# Nanobody Changes Against a TniQ Family Protein: A Case Study

The target is a TniQ family protein from Burkholderiaceae, and the sequence shown may be only one of its domains: MLLSTPRFPILTLDEAKLTPALGYLFHRKWIDPYESLVSILWKFEKANSLSGRVLAHLMGPDIDPYEGIVPKLGVVDIDRLHGALGLPKTTLREALLAPTERRRFSATFRHCRRCIAHGYHSVVHQVETIYRCPAHHCALESACHSCGYEAPYRVNVQLLETPYRCSQCRESYGGYGWRPSEARPMQAGYRKALARKYVGIALGL

The binder is a nanobody, which began as: EVQLVESGGGLVQAGESLRLSCAASGSISDIDIDGWYRQPPGKQREGVAAISSDDIEAYAESVKGRFAISKANAKNTVYLQMNSLRPEDTAVYYCKVEASGLDYWGQGTQVTVSS

Modelled complex:
Amino acid sequence: MLLSTPRFPILTLDEAKLTPALGYLFHRKWIDPYESLVSILWKFEKANSLSGRVLAHLMGPDIDPYEGIVPKLGVVDIDRLHGALGLPKTTLREALLAPTERRRFSATFRHCRRCIAHGYHSVVHQVETIYRCPAHHCALESACHSCGYEAPYRVNVQLLETPYRCSQCRESYGGYGWRPSEARPMQAGYRKALARKYVGIALGL
Amino acid sequence: EVQLVESGGGLVQAGESLRLSCAASGSISDIDIDGWYRQPPGKQREGVAAISSDDIEAYAESVKGRFAISKANAKNTVYLQMNSLRPEDTAVYYCKVEASGLDYWGQGTQVTVSS
Repeated sequence: MLLSTPRFPILTLDEAKLTPALGYLFHRKWIDPYESLVSILWKFEKANSLSGRVLAHLMGPDIDPYEGIVPKLGVVDIDRLHGALGLPKTTLREALLAPTERRRFSATFRHCRRCIAHGYHSVVHQVETIYRCPAHHCALESACHSCGYEAPYRVNVQLLETPYRCSQCRESYGGYGWRPSEARPMQAGYRKALARKYVGIALGL
Repeated sequence: EVQLVESGGGLVQAGESLRLSCAASGSISDIDIDGWYRQPPGKQREGVAAISSDDIEAYAESVKGRFAISKANAKNTVYLQMNSLRPEDTAVYYCKVEASGLDYWGQGTQVTVSS
């Protein structure tokens, strides 16, 4: 399937009213299970050449794009995201942090180099008790290999406008990330490993 | 106000089976995870089994292969099938529902496995 470019630059439209009817390109099949909101928004940005300010606004009408938010369940406007992205609300809820007594999340952005190279970041990567990627078994990293910067896990312009790269020095976290022309689902075994690990954390595993 | 009610506990012999049920007294929307936990005598509560809205299952290692979690969405009911029961499975069993950032707990049901 050939991917189309947007019919016109976003800057000429009311960005607060983004909908698929405006010709934005996004497919549910691009999203893997428990993919994080930041990863979903990076793909939406890459497919449509959107600014970080536009993307931040999708999380809620009153969000300051430069402060951003920690993407927690109950804080993000899921209805607004559903309307803009066309993704099921269950998928969007799975993309958010849902802390419980047994499930705590890191305040710093953490990632698997190999998942990032595929264009994937997961809420599982943010779980404090998980130190290795369930799919790739590599160590989860928070510091940029080049400059040592540890990004806060806040979805703001700084994070959104550096897809798959360190927001301080722009060095890639792994490979070239994701592009619509190279979209493909994550291997089924990897998807199941990530999902099973997330569910197991509820049990204290 | 929603309440979770467990049923199906009781006294059984080692090697026998029990099926626990957990039913909600009202509607819980946007359920993310259904789970079963247990508290053995004199020990802290521990996770047993969980199932996600996408039917992904997880089990404690001590029960894997013997216990099976399932749900009937039309009835808002989650089940725990417990086979090949052992005396160390003796505990109060609790159901828990995680929905929309809230945790709902049942009151618990006693399971006692005699040797």

Structures and effects on binding alike are presumably reasonable guesses from a structure prediction model, not laboratory measurements. Residues are counted sequentially along each chain, not by an antibody numbering scheme.

## D54Y

The first candidate replaced Asp54, in the binder's CDR2, with tyrosine, and the modelled interface improved. It became the incumbent. Asp54 had sat close to the target's Glu94, placing two negative charges near each other. Tyr54 instead packed on the target's Pro33, Tyr34 and Glu94 and formed a hydrogen bond to Glu94. The likely reason is that a neutral aromatic side chain with a hydroxyl suits this acidic, partly apolar patch better than a second acid. The binder's Asp32, in CDR1, now lay near Glu94 as well, a like-charge contact that the change did not cure.

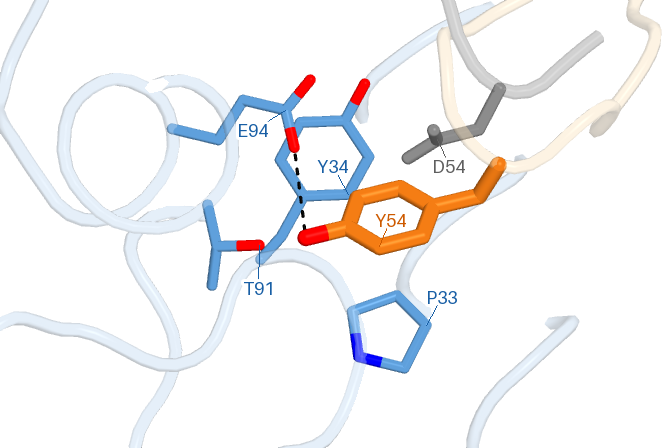
Close-up of D54Y, with the old side chain in gray, the new one in orange and the target's Pro33, Tyr34, Thr91 and Glu94 in blue. Only one of the repeated predictions is pictured each time, with dashes for its possible hydrogen bonds; some don't hold up in repeat predictions, and the text doesn't count them.

## I33D

Next, Ile33 in the binder's CDR1 became aspartate. The modelled interface deteriorated, and the incumbent stayed. Ile33 had packed on the target's Ala202; Asp33 gave that up and came close to the target's Glu94. There were gains nearby, as the binder's Asp30 made a backbone hydrogen bond to the target's Arg93 and Asp32 formed a salt bridge with the same arginine. They evidently did not compensate, probably because the change traded an apolar contact for an acid beside an acid.

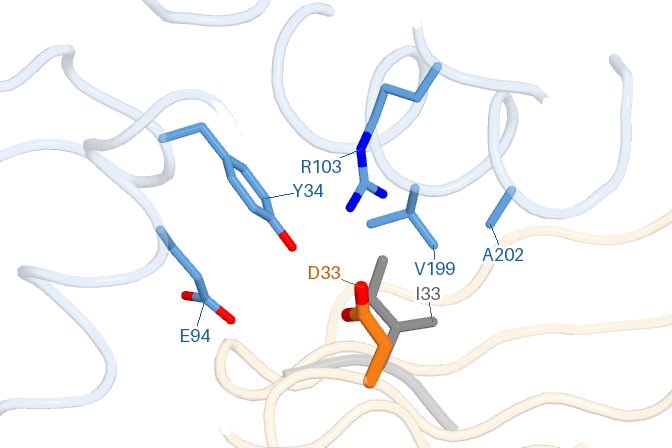
Close-up of I33D, with the target's Tyr34, Glu94, Arg103, Val199 and Ala202.

## A50L/Y54F

This candidate combined two CDR2 changes, a larger apolar side chain at Ala50 and the loss of the hydroxyl at Tyr54. The modelled interface deteriorated severely, and the incumbent was kept. In the incumbent, Ala50 packed on the target's Leu203, while Tyr54 packed on Pro33, Tyr34 and Glu94 and hydrogen-bonded to Glu94. The model could not place the new candidate reliably on the target, so there are no new contacts to explain the fall, and the two changes cannot be told apart here.

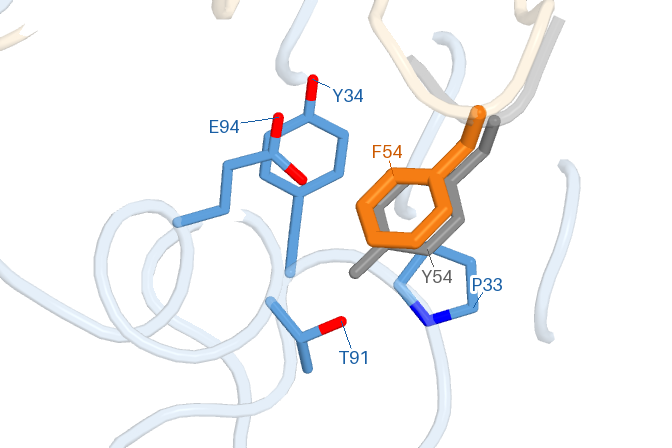
Close-up of Y54F, with the target's Pro33, Tyr34, Thr91 and Glu94.

## D30N/A50M

Asp30 in CDR1 became asparagine and Ala50 in CDR2 became methionine. Again the modelled interface was far worse, and the incumbent stood. Asp30 had packed on the target's Arg93 and formed a salt bridge with it, and Ala50 had packed on Leu203. The pair yielded no dependable placement on the target. Whether the lost charge, the bulkier side chain or both did the damage was left open.

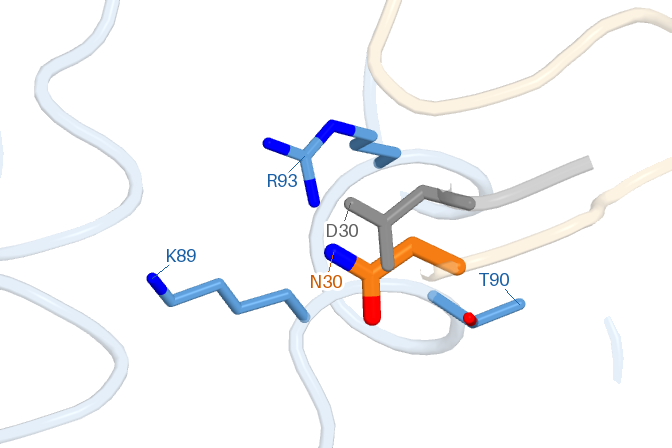
Close-up of D30N, with the target's Lys89, Thr90 and Arg93.

## S52I/S100I

Here two serines became isoleucines, Ser52 in CDR2 and Ser100 in CDR3. The modelled interface worsened greatly, so the incumbent remained. Neither serine had done much before: Ser52 made only marginal contact with the target's Tyr34 and Val199, and Ser100 with Leu73 and Arg93. With no trustworthy pose for the candidate, the contacts cannot say why two seemingly minor positions cost so much together.

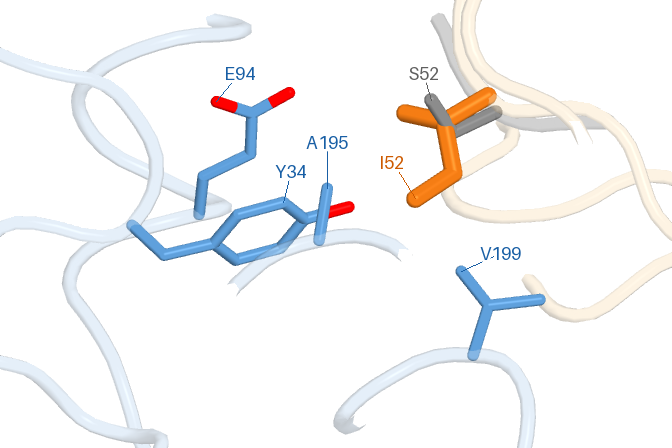
Close-up of S52I, with the target's Tyr34, Glu94, Ala195 and Val199.

## I56N

Changing Ile56, in the binder's CDR2, to asparagine left the modelled interface worse, and the incumbent was retained. Ile56 had packed on the target's Ala195 and Arg196; Asn56 kept only the contact with Ala195. A plausible reading is that this spot rewards an apolar side chain, and that the polar asparagine gave up packing without finding a hydrogen bond in return.

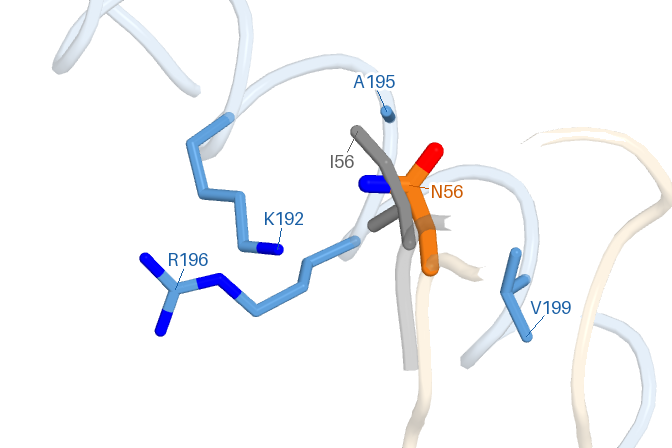
Close-up of I56N, with the target's Lys192, Ala195, Arg196 and Val199.

## A50L

Leucine at position 50 in CDR2 was now tried alone. The modelled interface suffered a large loss, and the incumbent held. On paper the contacts grew: Ala50 had packed only on the target's Leu203, whereas Leu50 packed on Val199, Ala202 and Leu203. Yet the binder's framework residue Tyr37 lost its own packing on Leu203. The larger side chain probably crowded a place that suits a small one. This result also shows that A50L was harmful by itself, although it does not clear Y54F, its earlier partner.

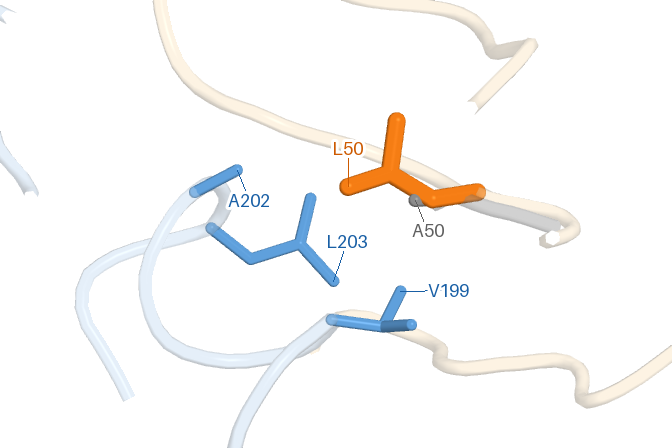
Close-up of A50L, with the target's Val199, Ala202 and Leu203.

## Y54L/A58V

Two CDR2 changes came together, Tyr54 to leucine and Ala58 to valine, and the modelled interface was about as good as before. The incumbent was not replaced. Leu54 still packed on the target's Pro33, Tyr34 and Glu94 but lacked the hydrogen bond to Glu94. Val58 reached further than Ala58, packing on Arg196 and Leu203 as well as Val199. The added apolar contact may have offset the lost polar one, though the pair cannot prove it.

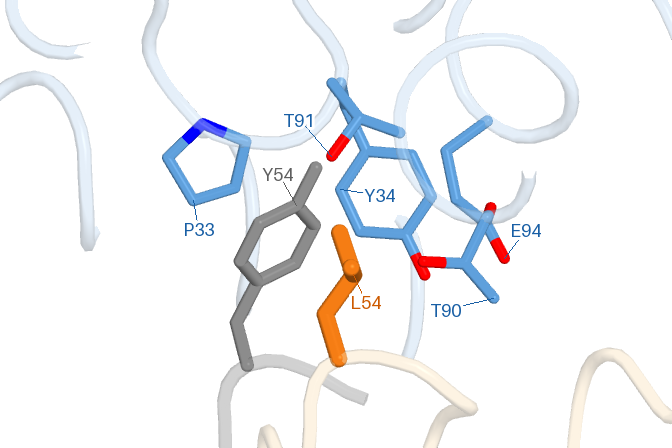
Close-up of Y54L, with the target's Pro33, Tyr34, Thr90, Thr91 and Glu94.

## D30T/I33Y

Both changes fell in CDR1: Asp30 became threonine and Ile33 became tyrosine. The modelled interface deteriorated sharply, leaving the incumbent in place. Thr30 still packed on the target's Arg93 but lost the salt bridge. Tyr33 packed on Val199 in place of Ala202. Losing the polar link to a charged arginine is one likely contributor, but the bulkier Tyr33 may have mattered as much.

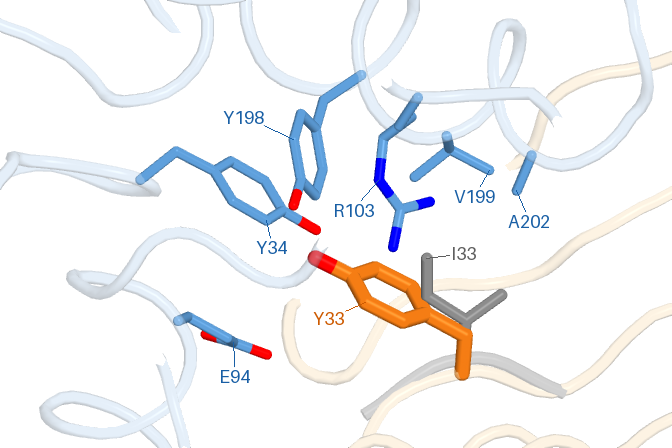
Close-up of I33Y, with the target's Tyr34, Glu94, Arg103, Tyr198, Val199 and Ala202.

## S53N

Ser53 in the binder's CDR2 became asparagine, with almost no effect on the modelled interface; the incumbent was kept. Ser53 had hydrogen-bonded to the target's Glu94, and Asn53 did the same. Both side chains are neutral and polar, which probably explains why one could stand in for the other.

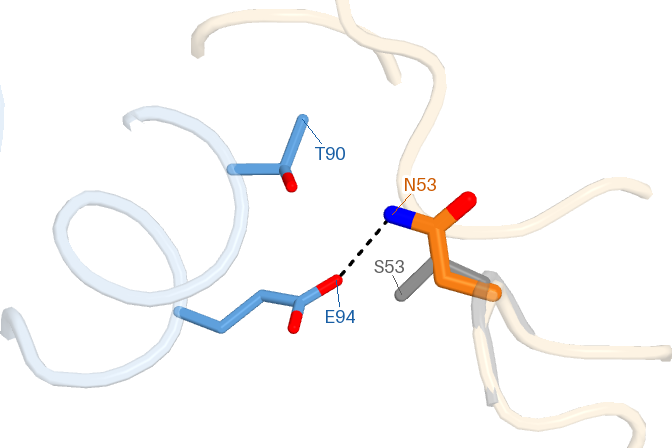
Close-up of S53N, with the target's Thr90 and Glu94.

## D32Y/E98Q

Asp32 in CDR1 became tyrosine and Glu98 in CDR3 became glutamine. The modelled interface was worse, and the incumbent stayed. Tyr32 removed a negative charge from beside the target's Glu94 and packed on Leu73, Glu94 and Ala98. Gln98, however, lost the salt bridge with Arg103 and only grazed Thr100, Arg103 and Ala202. Elsewhere, the binder's Ser52 gained a hydrogen bond to Tyr34, while Tyr54 lost its bond to Glu94. The missing charge pair with Arg103 may have weighed most, but the changes were not separated.

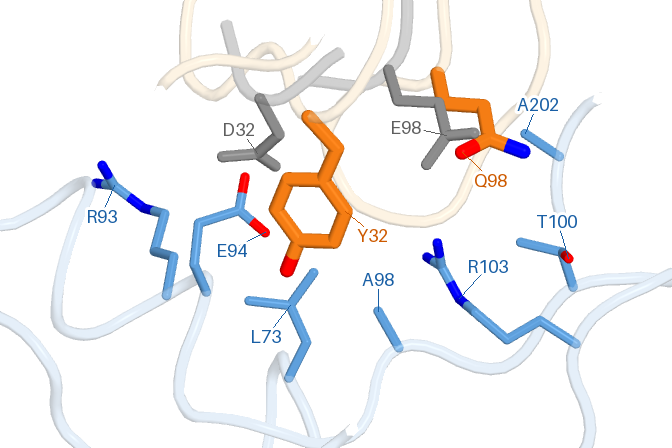
Close-up of D32Y and E98Q, with the target's Leu73, Arg93, Glu94, Ala98, Thr100, Arg103 and Ala202.

## Y54I/E98K

With isoleucine at Tyr54 in CDR2 and lysine at Glu98 in CDR3, the modelled interface became far worse, and the incumbent remained. Ile54 packed on the target's Pro33 and Tyr34 but lost both packing and hydrogen bond at Glu94. Lys98 held no lasting contact with the target. Ser53 also lost its bond to Glu94, while Ser52 gained one to Tyr34. Putting a positive charge where the binder had faced the positive Arg103 with an acid probably hurt, alongside whatever Y54I cost.

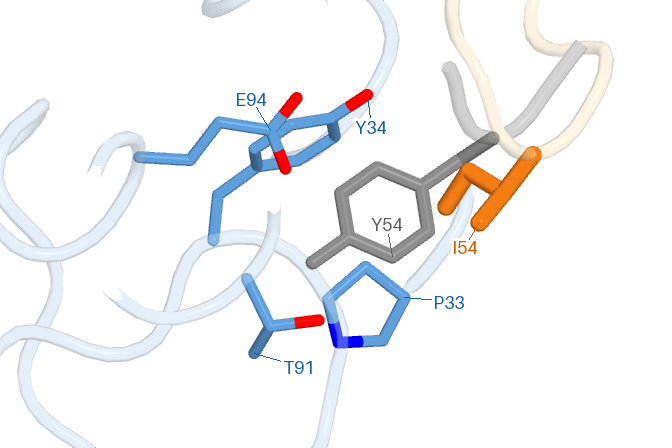
Close-up of Y54I, with the target's Pro33, Tyr34, Thr91 and Glu94.

## S100P

Ser100, in the binder's CDR3, became proline, and the modelled interface stayed about level. The incumbent was not displaced. The serine had touched the target's Leu73 and Arg93 only lightly; Pro100 packed on Leu73. This extra apolar contact seems to have been too small, or too peripheral, to matter.

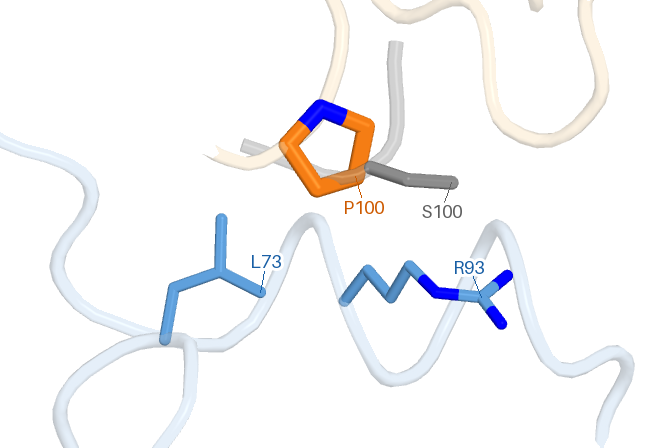
Close-up of S100P, with the target's Leu73 and Arg93.

## Y54V/E98D

Tyr54 in CDR2 became valine and Glu98 in CDR3 became aspartate. The modelled interface deteriorated, and the incumbent was kept. Asp98 preserved the salt bridge with the target's Arg103. Val54 packed only on Pro33, giving up Tyr34 and Glu94 along with the hydrogen bond. The smaller, apolar side chain at 54 is therefore the likelier cause, although a cost from the shorter acid cannot be excluded.

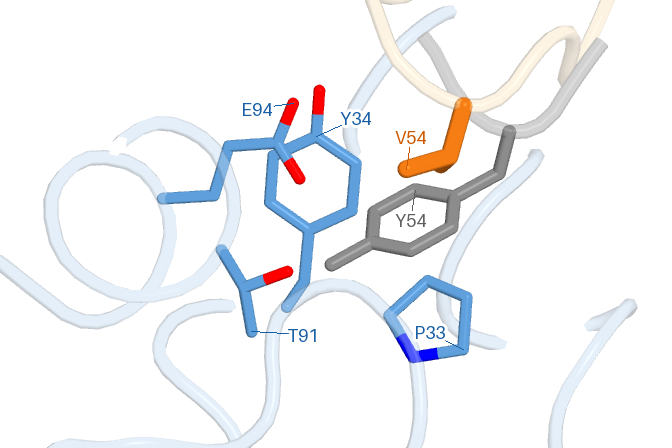
Close-up of Y54V, with the target's Pro33, Tyr34, Thr91 and Glu94.

## S52Y/Y54F

These two CDR2 changes enlarged Ser52 to tyrosine and took the hydroxyl from Tyr54. The modelled interface collapsed to a much poorer one, and the incumbent stood. Ser52 had made slight contact with the target's Tyr34 and Val199, and Tyr54 its usual packing and hydrogen bond at Glu94. Without a credible placement of the candidate, the contacts offer no explanation, nor can either change be blamed alone.

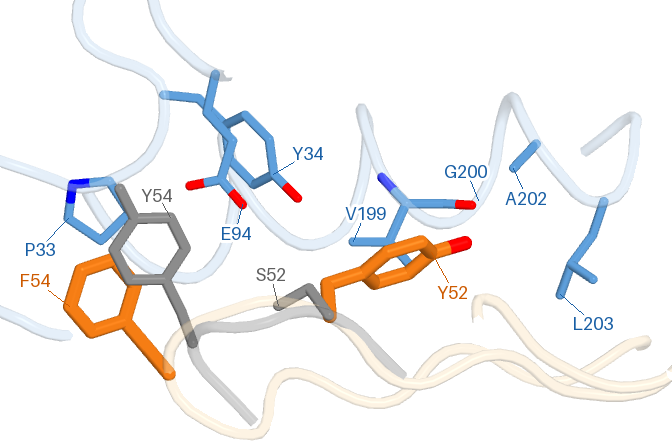
Close-up of Y54F and S52Y, laid onto the earlier design's pose, with the target's Pro33, Tyr34, Glu94, Val199, Gly200, Ala202 and Leu203.

## D30N/A58V

Asparagine at Asp30 in CDR1 was joined by valine at Ala58 in CDR2. The modelled interface improved, and this candidate became the new incumbent. Asn30 still packed on the target's Arg93, with a hydrogen bond replacing the salt bridge. Val58 extended the contact with Val199 to Arg196, Gly200 and Leu203. The wider apolar packing is a likely source of the gain, but the two changes were not tested apart. The result also shows that D30N can be tolerated, which casts more suspicion on A50M in the earlier pair.

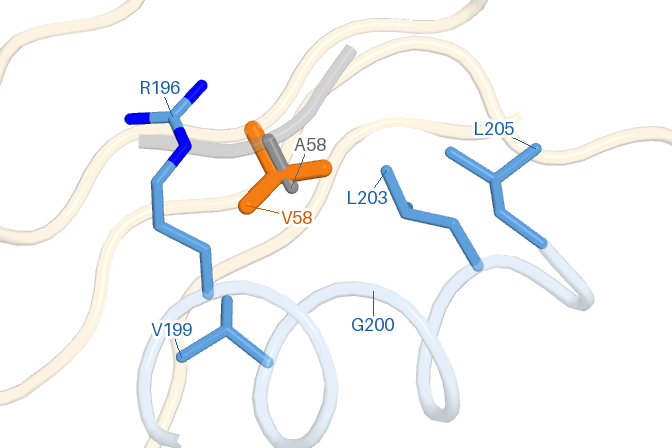
Close-up of A58V, with the target's Arg196, Val199, Gly200, Leu203 and Leu205.

## The Resulting Design

The best design carried D30N/D54Y/A58V, and its modelled interface was far better than that of the starting nanobody: EVQLVESGGGLVQAGESLRLSCAASGSISNIDIDGWYRQPPGKQREGVAAISSYDIEVYAESVKGRFAISKANAKNTVYLQMNSLRPEDTAVYYCKVEASGLDYWGQGTQVTVSS

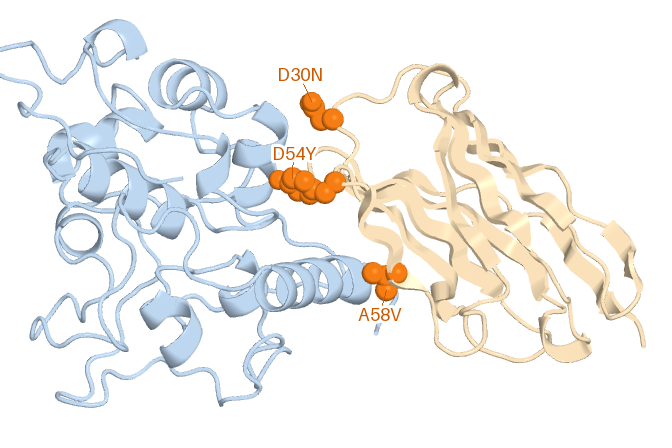
The whole final complex, with the target in pale blue, the binder in pale orange and the side chains that differ from the start as orange spheres.

## What This Target Wants from a Binder

The predictions favor an apolar center with polar contacts around it. Against the target's Ala195 to Leu203 stretch, they favor isoleucine at binder positions 33 and 56, a small alanine at 50 and probably valine at 58. Asparagine at 56 and leucine at 50 each did harm alone; valine at 58 was seen only in company.

Near the target's Glu94, tyrosine at 54 combined packing with a hydrogen bond and clearly surpassed aspartate. Leucine held level only alongside A58V, and the other replacements came in losing pairs. Serine or asparagine served equally at 53. Adding acids here is best avoided, as I33D suggests; the remaining Asp32 is an open question, since its only replacement came with E98Q.

At Arg93, position 30 appears to need a side chain that keeps a polar bond, whether aspartate or asparagine. At Arg103, an acid at 98 looks preferable, with glutamate the safest choice and lysine the least suitable, though every change there had a partner. Position 100 accepted proline. Bulk at 52 is a risk, not a proven fault, because both larger residues were tried only in pairs that failed.